Q: The target is the putative N-acetyltransferase YjaB: MPHQNQITSLVPSDYLQALELWESSVRATHSFLTEQEIQSLKPLVHSECLLKIPLFCMRDETGGVIGFIGVDIPKIEALFIDPAWRGKGIGRKLLEYAINELQAELVDVNEQNEQALSFYQHMGFEIAHRSEVDGFGKPYPLLHLKLPG

The starting minibinder is: MKKIYTLEEAEEIMEKAKKYAEENGLKVAFYAYHVKDKKYIPLTDGVEMPSYDDVVEFKALVYEDDGENYLLMVDIYK

Predicted starting complex, target first:
């Protein structure tokens, strides 16, 4: 029965787990953020991402969410992987799904998150421009990436 | 595969999903997400998104209708 390797909708009953996954992922990948900043962002992720955009996920054998992607077509607004499942191709599978099935072309990445930038560039995204602040107005510059058509 | 479907193609996919579900004793739920307005439009009356444990098959695709893009989401479920 496992639904591992299948991408399905992330549904409201998953949102608590998804938020915990987001928190763990950000703590592991965004070392430039303080714990207080992570906690202040958490309600915004719920209200501005989880409640508002189409979300898709992969799950482990127990049905637990191991990664999710949010796409406000054509822009990827969220891509988060459970730190325990990193390096297993989950991010690549979710991104390929968004590009191929959902027509995703755009993504923003924190300039300081060098691993994510490298990942998107490896997948063919190019830097189109830079902003000095992030989408919440915090002083964390963003690189705005575009998949050339 | 990168493709924007026509409305007619999306309707054919929905009809095939309905037929498959009827033949197998399953239910369907269809949702459109209007890309420009960022709004969900349920396409099946009174049907909420099924729980993950019930979903047998899921498909998503982008289609165009009268110059507007929609994300169609199809759940086939127990």

A: All structures and mutation effects here are computed predictions, not measurements.

Q: What is the expected effect of isoleucine in place of the binder's Lys3, with phenylalanine in place of Leu71?

A: They are expected to diminish binding, so the start remains the baseline. There, Lys3 makes a backbone hydrogen bond to target Gln103, and Leu71 rests against target Pro54, Phe56 and Ile73. The mutant cannot be placed reliably, and neither mutation can be blamed alone.

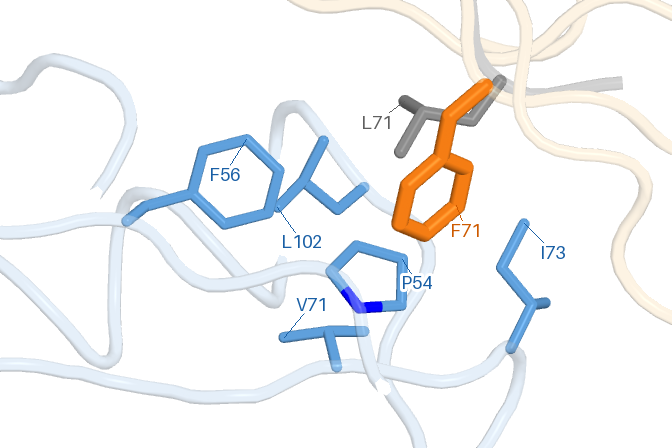
Phenylalanine (orange) in place of Leu71 (gray), with target Pro54, Phe56 and Ile73 (blue). Each close-up shows one of several predicted models, with close polar atoms joined by dashes; the text goes by what most predictions agree on, which may be fewer bonds.

Q: Histidine in place of Tyr52: good or bad for binding?

A: Good; predicted affinity rises, and His52 joins the baseline. Both rings lie against target Arg59 and Gly63 from this loop, so the contacts don't explain the gain.

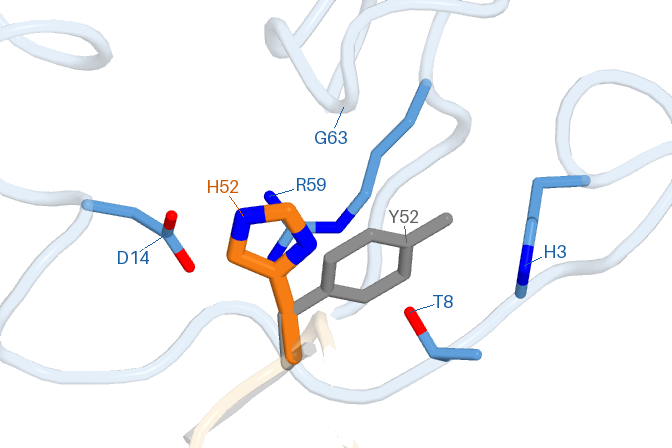
Histidine in place of Tyr52, with target Arg59 and Gly63.

Q: What's the outcome of phenylalanine in place of Asp75?

A: A predicted improvement, which is kept. The aspartate, on the binder's fourth strand, has no stable target contact, whereas the ring meets target Ser9 and Val11, probably burying nonpolar surface. Elsewhere, binder Met49 reaches target Pro12, binder His52 hydrogen-bonds to target Arg59, and binder Ala60 takes over from Met73 against target Phe56.

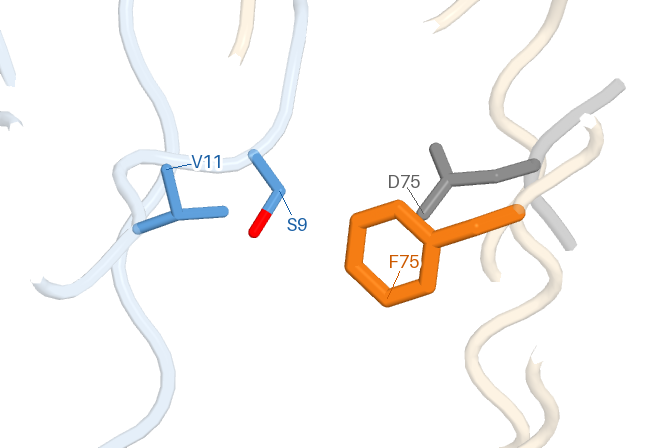
Phenylalanine in place of Asp75, with target Ser9 and Val11.

Q: Would serine in place of Lys2 change binding?

A: No, modelled binding is essentially the same, and Lys2 stays. In the binder's opening loop, lysine leans on target Ile99 and Gln103 and hydrogen-bonds to the target backbone at Ala104. Serine bonds to that backbone at Ile99 instead, perhaps an even trade.

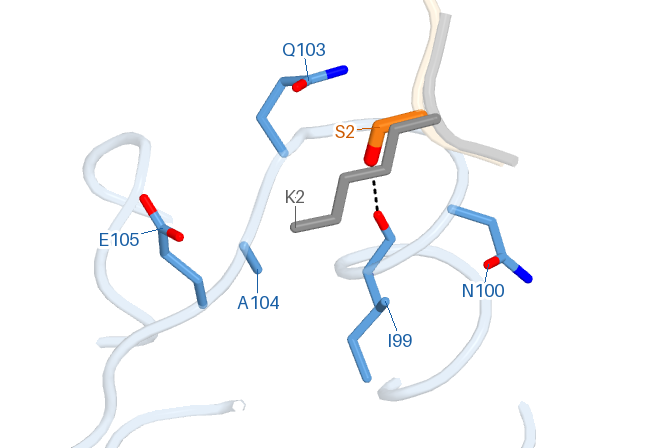
Serine in place of Lys2, with target Ile99, Gln103 and Ala104.

Q: Judge the design with glutamine in place of Met73: does binding drop?

A: No, it is predicted to climb, and Gln73 enters the baseline. The fourth-strand methionine no longer has a consistent partner, while glutamine hydrogen-bonds to target Ser9 and lies against target Phe56. Its amide seems to suit a spot where a hydroxyl borders a ring, although binder Ile4 loses contact with target Gln103.

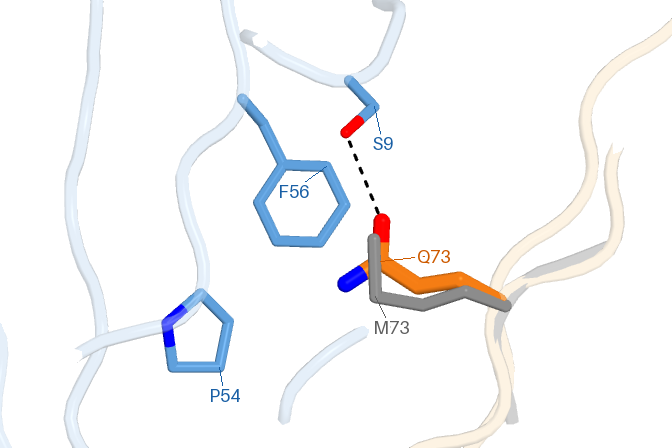
Glutamine in place of Met73, with target Ser9 and Phe56.

Q: True or false: phenylalanine in place of Tyr77 strengthens binding.

A: False; computed binding gets weaker, so Tyr77 stays. The mutation removes a hydroxyl on the fourth strand, but neither residue steadily touches the target, leaving the loss unexplained.

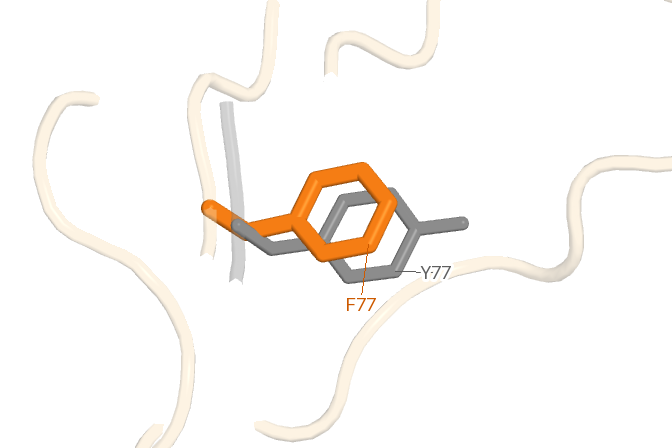
Phenylalanine in place of Tyr77, with no target residue close enough to draw.

Q: What effect is expected from proline in place of Tyr33?

A: It is expected to diminish binding and is dropped. The first-strand tyrosine covers target Pro54 and hydrogen-bonds to target Asp72, while proline only grazes Pro54. Binder Lys2, Val35 and Lys38 also lose packing, though Ile4 and Val62 gain some. Lacking a backbone amide hydrogen, proline may unsettle the strand too.

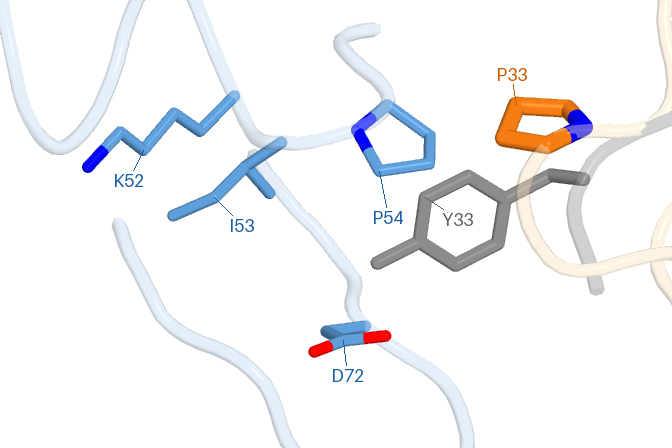
Proline in place of Tyr33, with target Pro54 and Asp72.

Q: Arginine in place of both Lys3 and Lys38, plus tyrosine in place of Leu71: good or bad?

A: Bad; predicted binding drops sharply, and none is kept. Arg3 makes a backbone hydrogen bond to target Gln103, which lysine only brushes. Arg38 retains the salt bridge to target Asp72 but loses the packing. Tyr71 adds hydrogen bonds to the target backbone at Val71 and Ile73 but loses target Leu102, and binder Gln73 leaves target Phe56. The mutations' separate effects are unresolved.

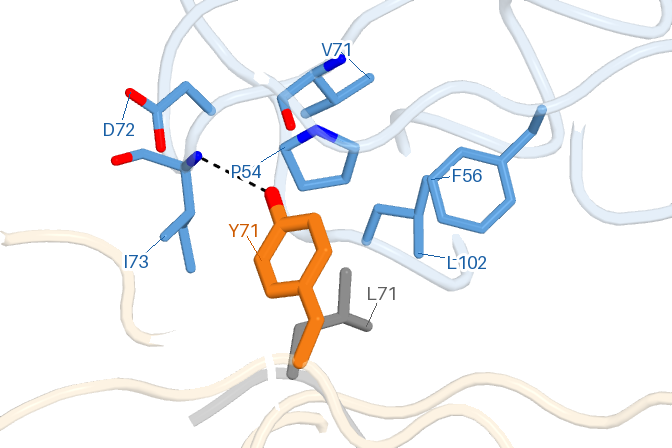
Tyrosine in place of Leu71, with target Phe56, Val71, Ile73 and Leu102.

Q: What comes of lysine in place of Ala60?

A: A large predicted reduction, so Ala60 stays. Its methyl group, on the third strand, sits against target Phe56. The lysine design has no dependable bound arrangement; a long, charged side chain plausibly cannot fit there.

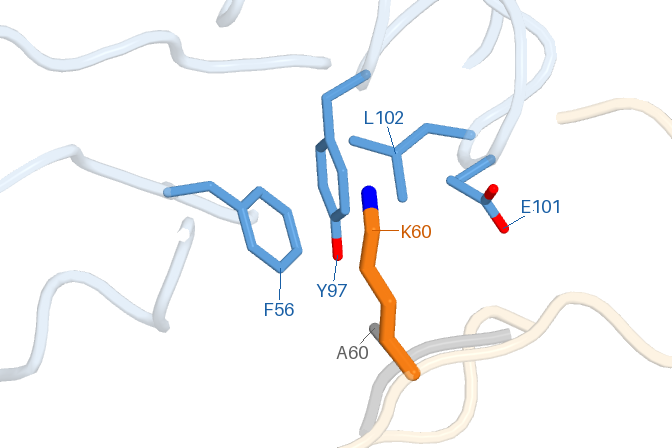
Lysine in place of Ala60, overlaid on the earlier design's pose, with target Phe56, Tyr97 and Leu102.

Q: Would isoleucine in place of Met49 bind any differently from the baseline?

A: Yes, more weakly in the prediction, so Met49 remains. Both loop residues contact target Val11 and Pro12. Flexible methionine may fit better than branched isoleucine, but the contacts don't settle it.

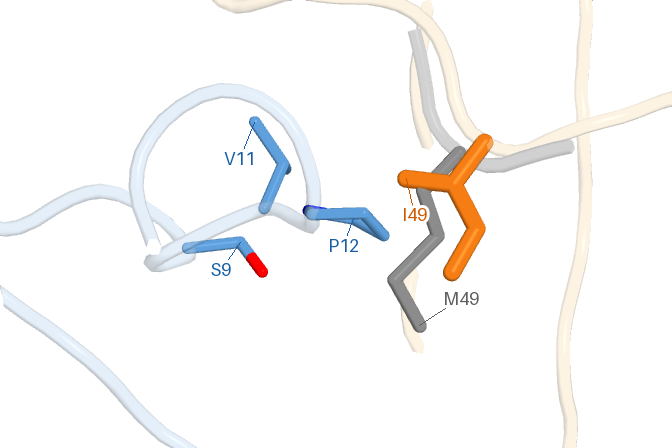
Isoleucine in place of Met49, with target Val11 and Pro12.

Q: Judge phenylalanine in place of Ala60: does binding drop?

A: Yes, predicted binding drops steeply, and the baseline stands. Alanine's contact with target Phe56 gives way to an uncertain placement of the binder. Since charged and nonpolar replacements both fare badly, size is the likely problem.

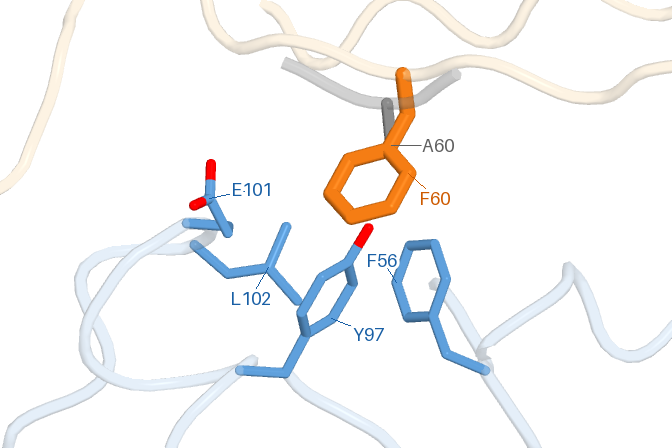
Phenylalanine in place of Ala60, with target Phe56, Tyr97 and Leu102.

Q: True or false: leucine in place of Phe75 strengthens binding.

A: False; modelled binding gets much weaker, and Phe75 is retained. Leucine hardly reaches target Ser9 and Val11, which the ring covers, and binder Tyr40 loses its packing against target Pro54. Nonpolar character apparently isn't enough without the ring's reach.

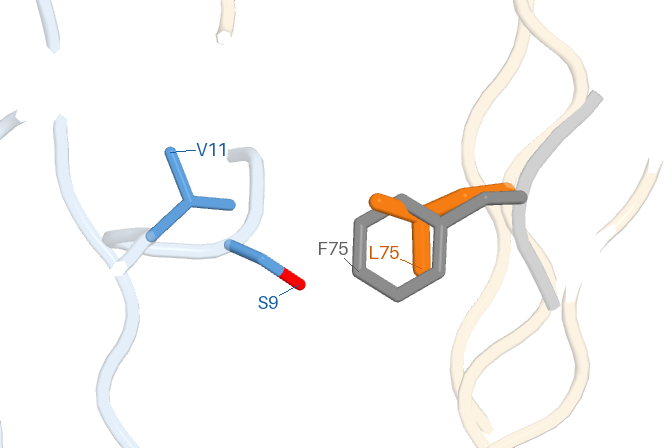
Leucine in place of Phe75, with target Ser9 and Val11.

Q: What is expected from serine in place of Lys2, lysine in place of Leu7 and methionine in place of Asn69?

A: They are expected to enhance binding, and all three join the baseline. Ser2 trades lysine's packing against target Ile99 and Gln103 for contact with target Asn100 and a hydrogen bond to Gln103. Binder position 7, in the helix, has no steady contact either way. Met69 newly skims target Ile73 and Gln103, and binder Ile4 regains the latter. Serine alone was neutral earlier, and no single mutation can take the credit.

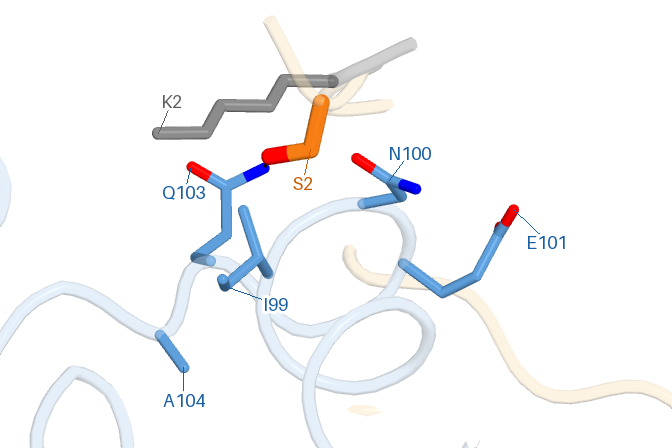
Serine in place of Lys2, with target Ile99, Asn100 and Gln103.

Q: Tyrosine in place of Leu71 on its own: good or bad?

A: Bad; predicted affinity falls a long way, so Leu71 stays. From the fourth strand, leucine nestles among target Pro54, Phe56 and Leu102. Tyrosine hydrogen-bonds to the target backbone at Val71 and Leu102, but both it and binder Gln73 lose target Phe56. The new bonds apparently cannot repay the packing that a bulkier ring disturbs.

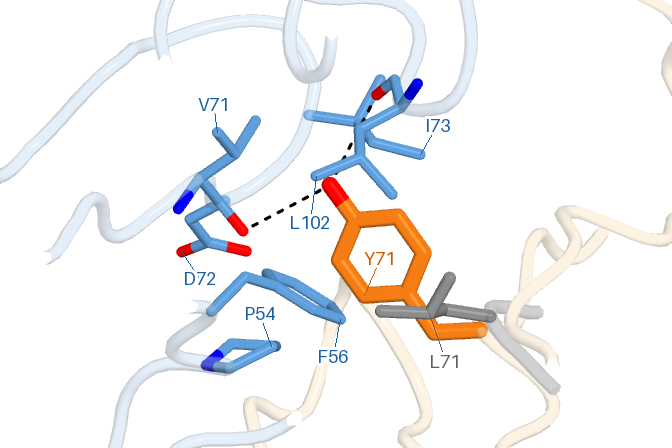
Tyrosine in place of Leu71, with target Pro54, Phe56, Val71 and Leu102.

Q: What's the outcome of methionine in place of Tyr40, with glutamine in place of Met69?

A: No meaningful predicted shift, and neither is kept. Met40, on the second strand, settles against target Pro54, where tyrosine only grazes target Ile53 and Pro54. Gln69 keeps a faint contact with target Ile73 but loses the one with target Gln103.

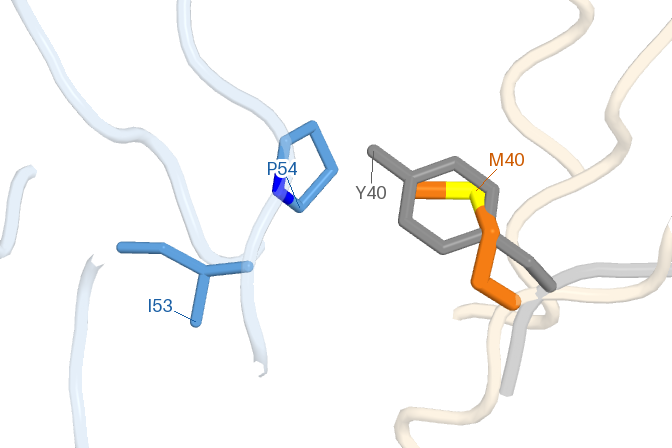
Methionine in place of Tyr40, with target Ile53 and Pro54.

Q: Would a design with glycine in place of Ser2 and methionine in place of Tyr40 bind differently?

A: Yes, it is predicted to bind more strongly, and both are kept. Where serine touches target Asn100 and hydrogen-bonds to target Gln103, glycine bonds through its backbone to Gln103 and to the backbone of Asn100. Met40 only brushes target Pro54. Glycine's flexibility may let the loop fit closer, but its contribution isn't isolated.

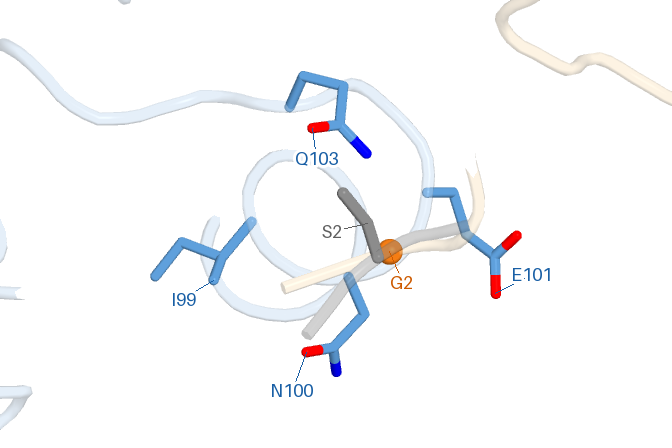
Glycine in place of Ser2, with target Asn100 and Gln103.

Q: Which design is best overall?

A: The one carrying Gly2, Lys7, Met40, His52, Met69, Gln73 and Phe75, predicted to bind far better than the start, with a confidently modelled interface: MGKIYTKEEAEEIMEKAKKYAEENGLKVAFYAYHVKDKKMIPLTDGVEMPSHDDVVEFKALVYEDDGEMYLLQVFIYK

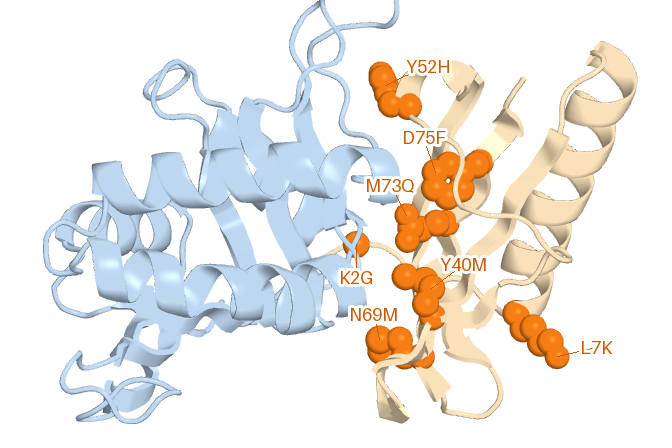
The final complex, with the target pale blue, the binder pale orange and side chains that differ from the start as orange spheres.

Q: What does this target want from a binder?

A: The predictions favor close packing around target Phe56, supplied by the binder's aromatic Phe58, small Ala60, aliphatic Leu71 and polar Gln73, which also bonds to target Ser9. Beside target Val11, they favor a ring at binder position 75 and methionine at 49. Binder His52 hydrogen-bonds to target Arg59, binder Tyr33 and Lys38 hold target Asp72, and the backbone of binder Gly2 meets target Asn100 and Gln103.

In the binder, they disfavor bulk at 60, tyrosine at 71 and leucine at 75 most strongly, followed by proline at 33, isoleucine at 49 and phenylalanine at 77.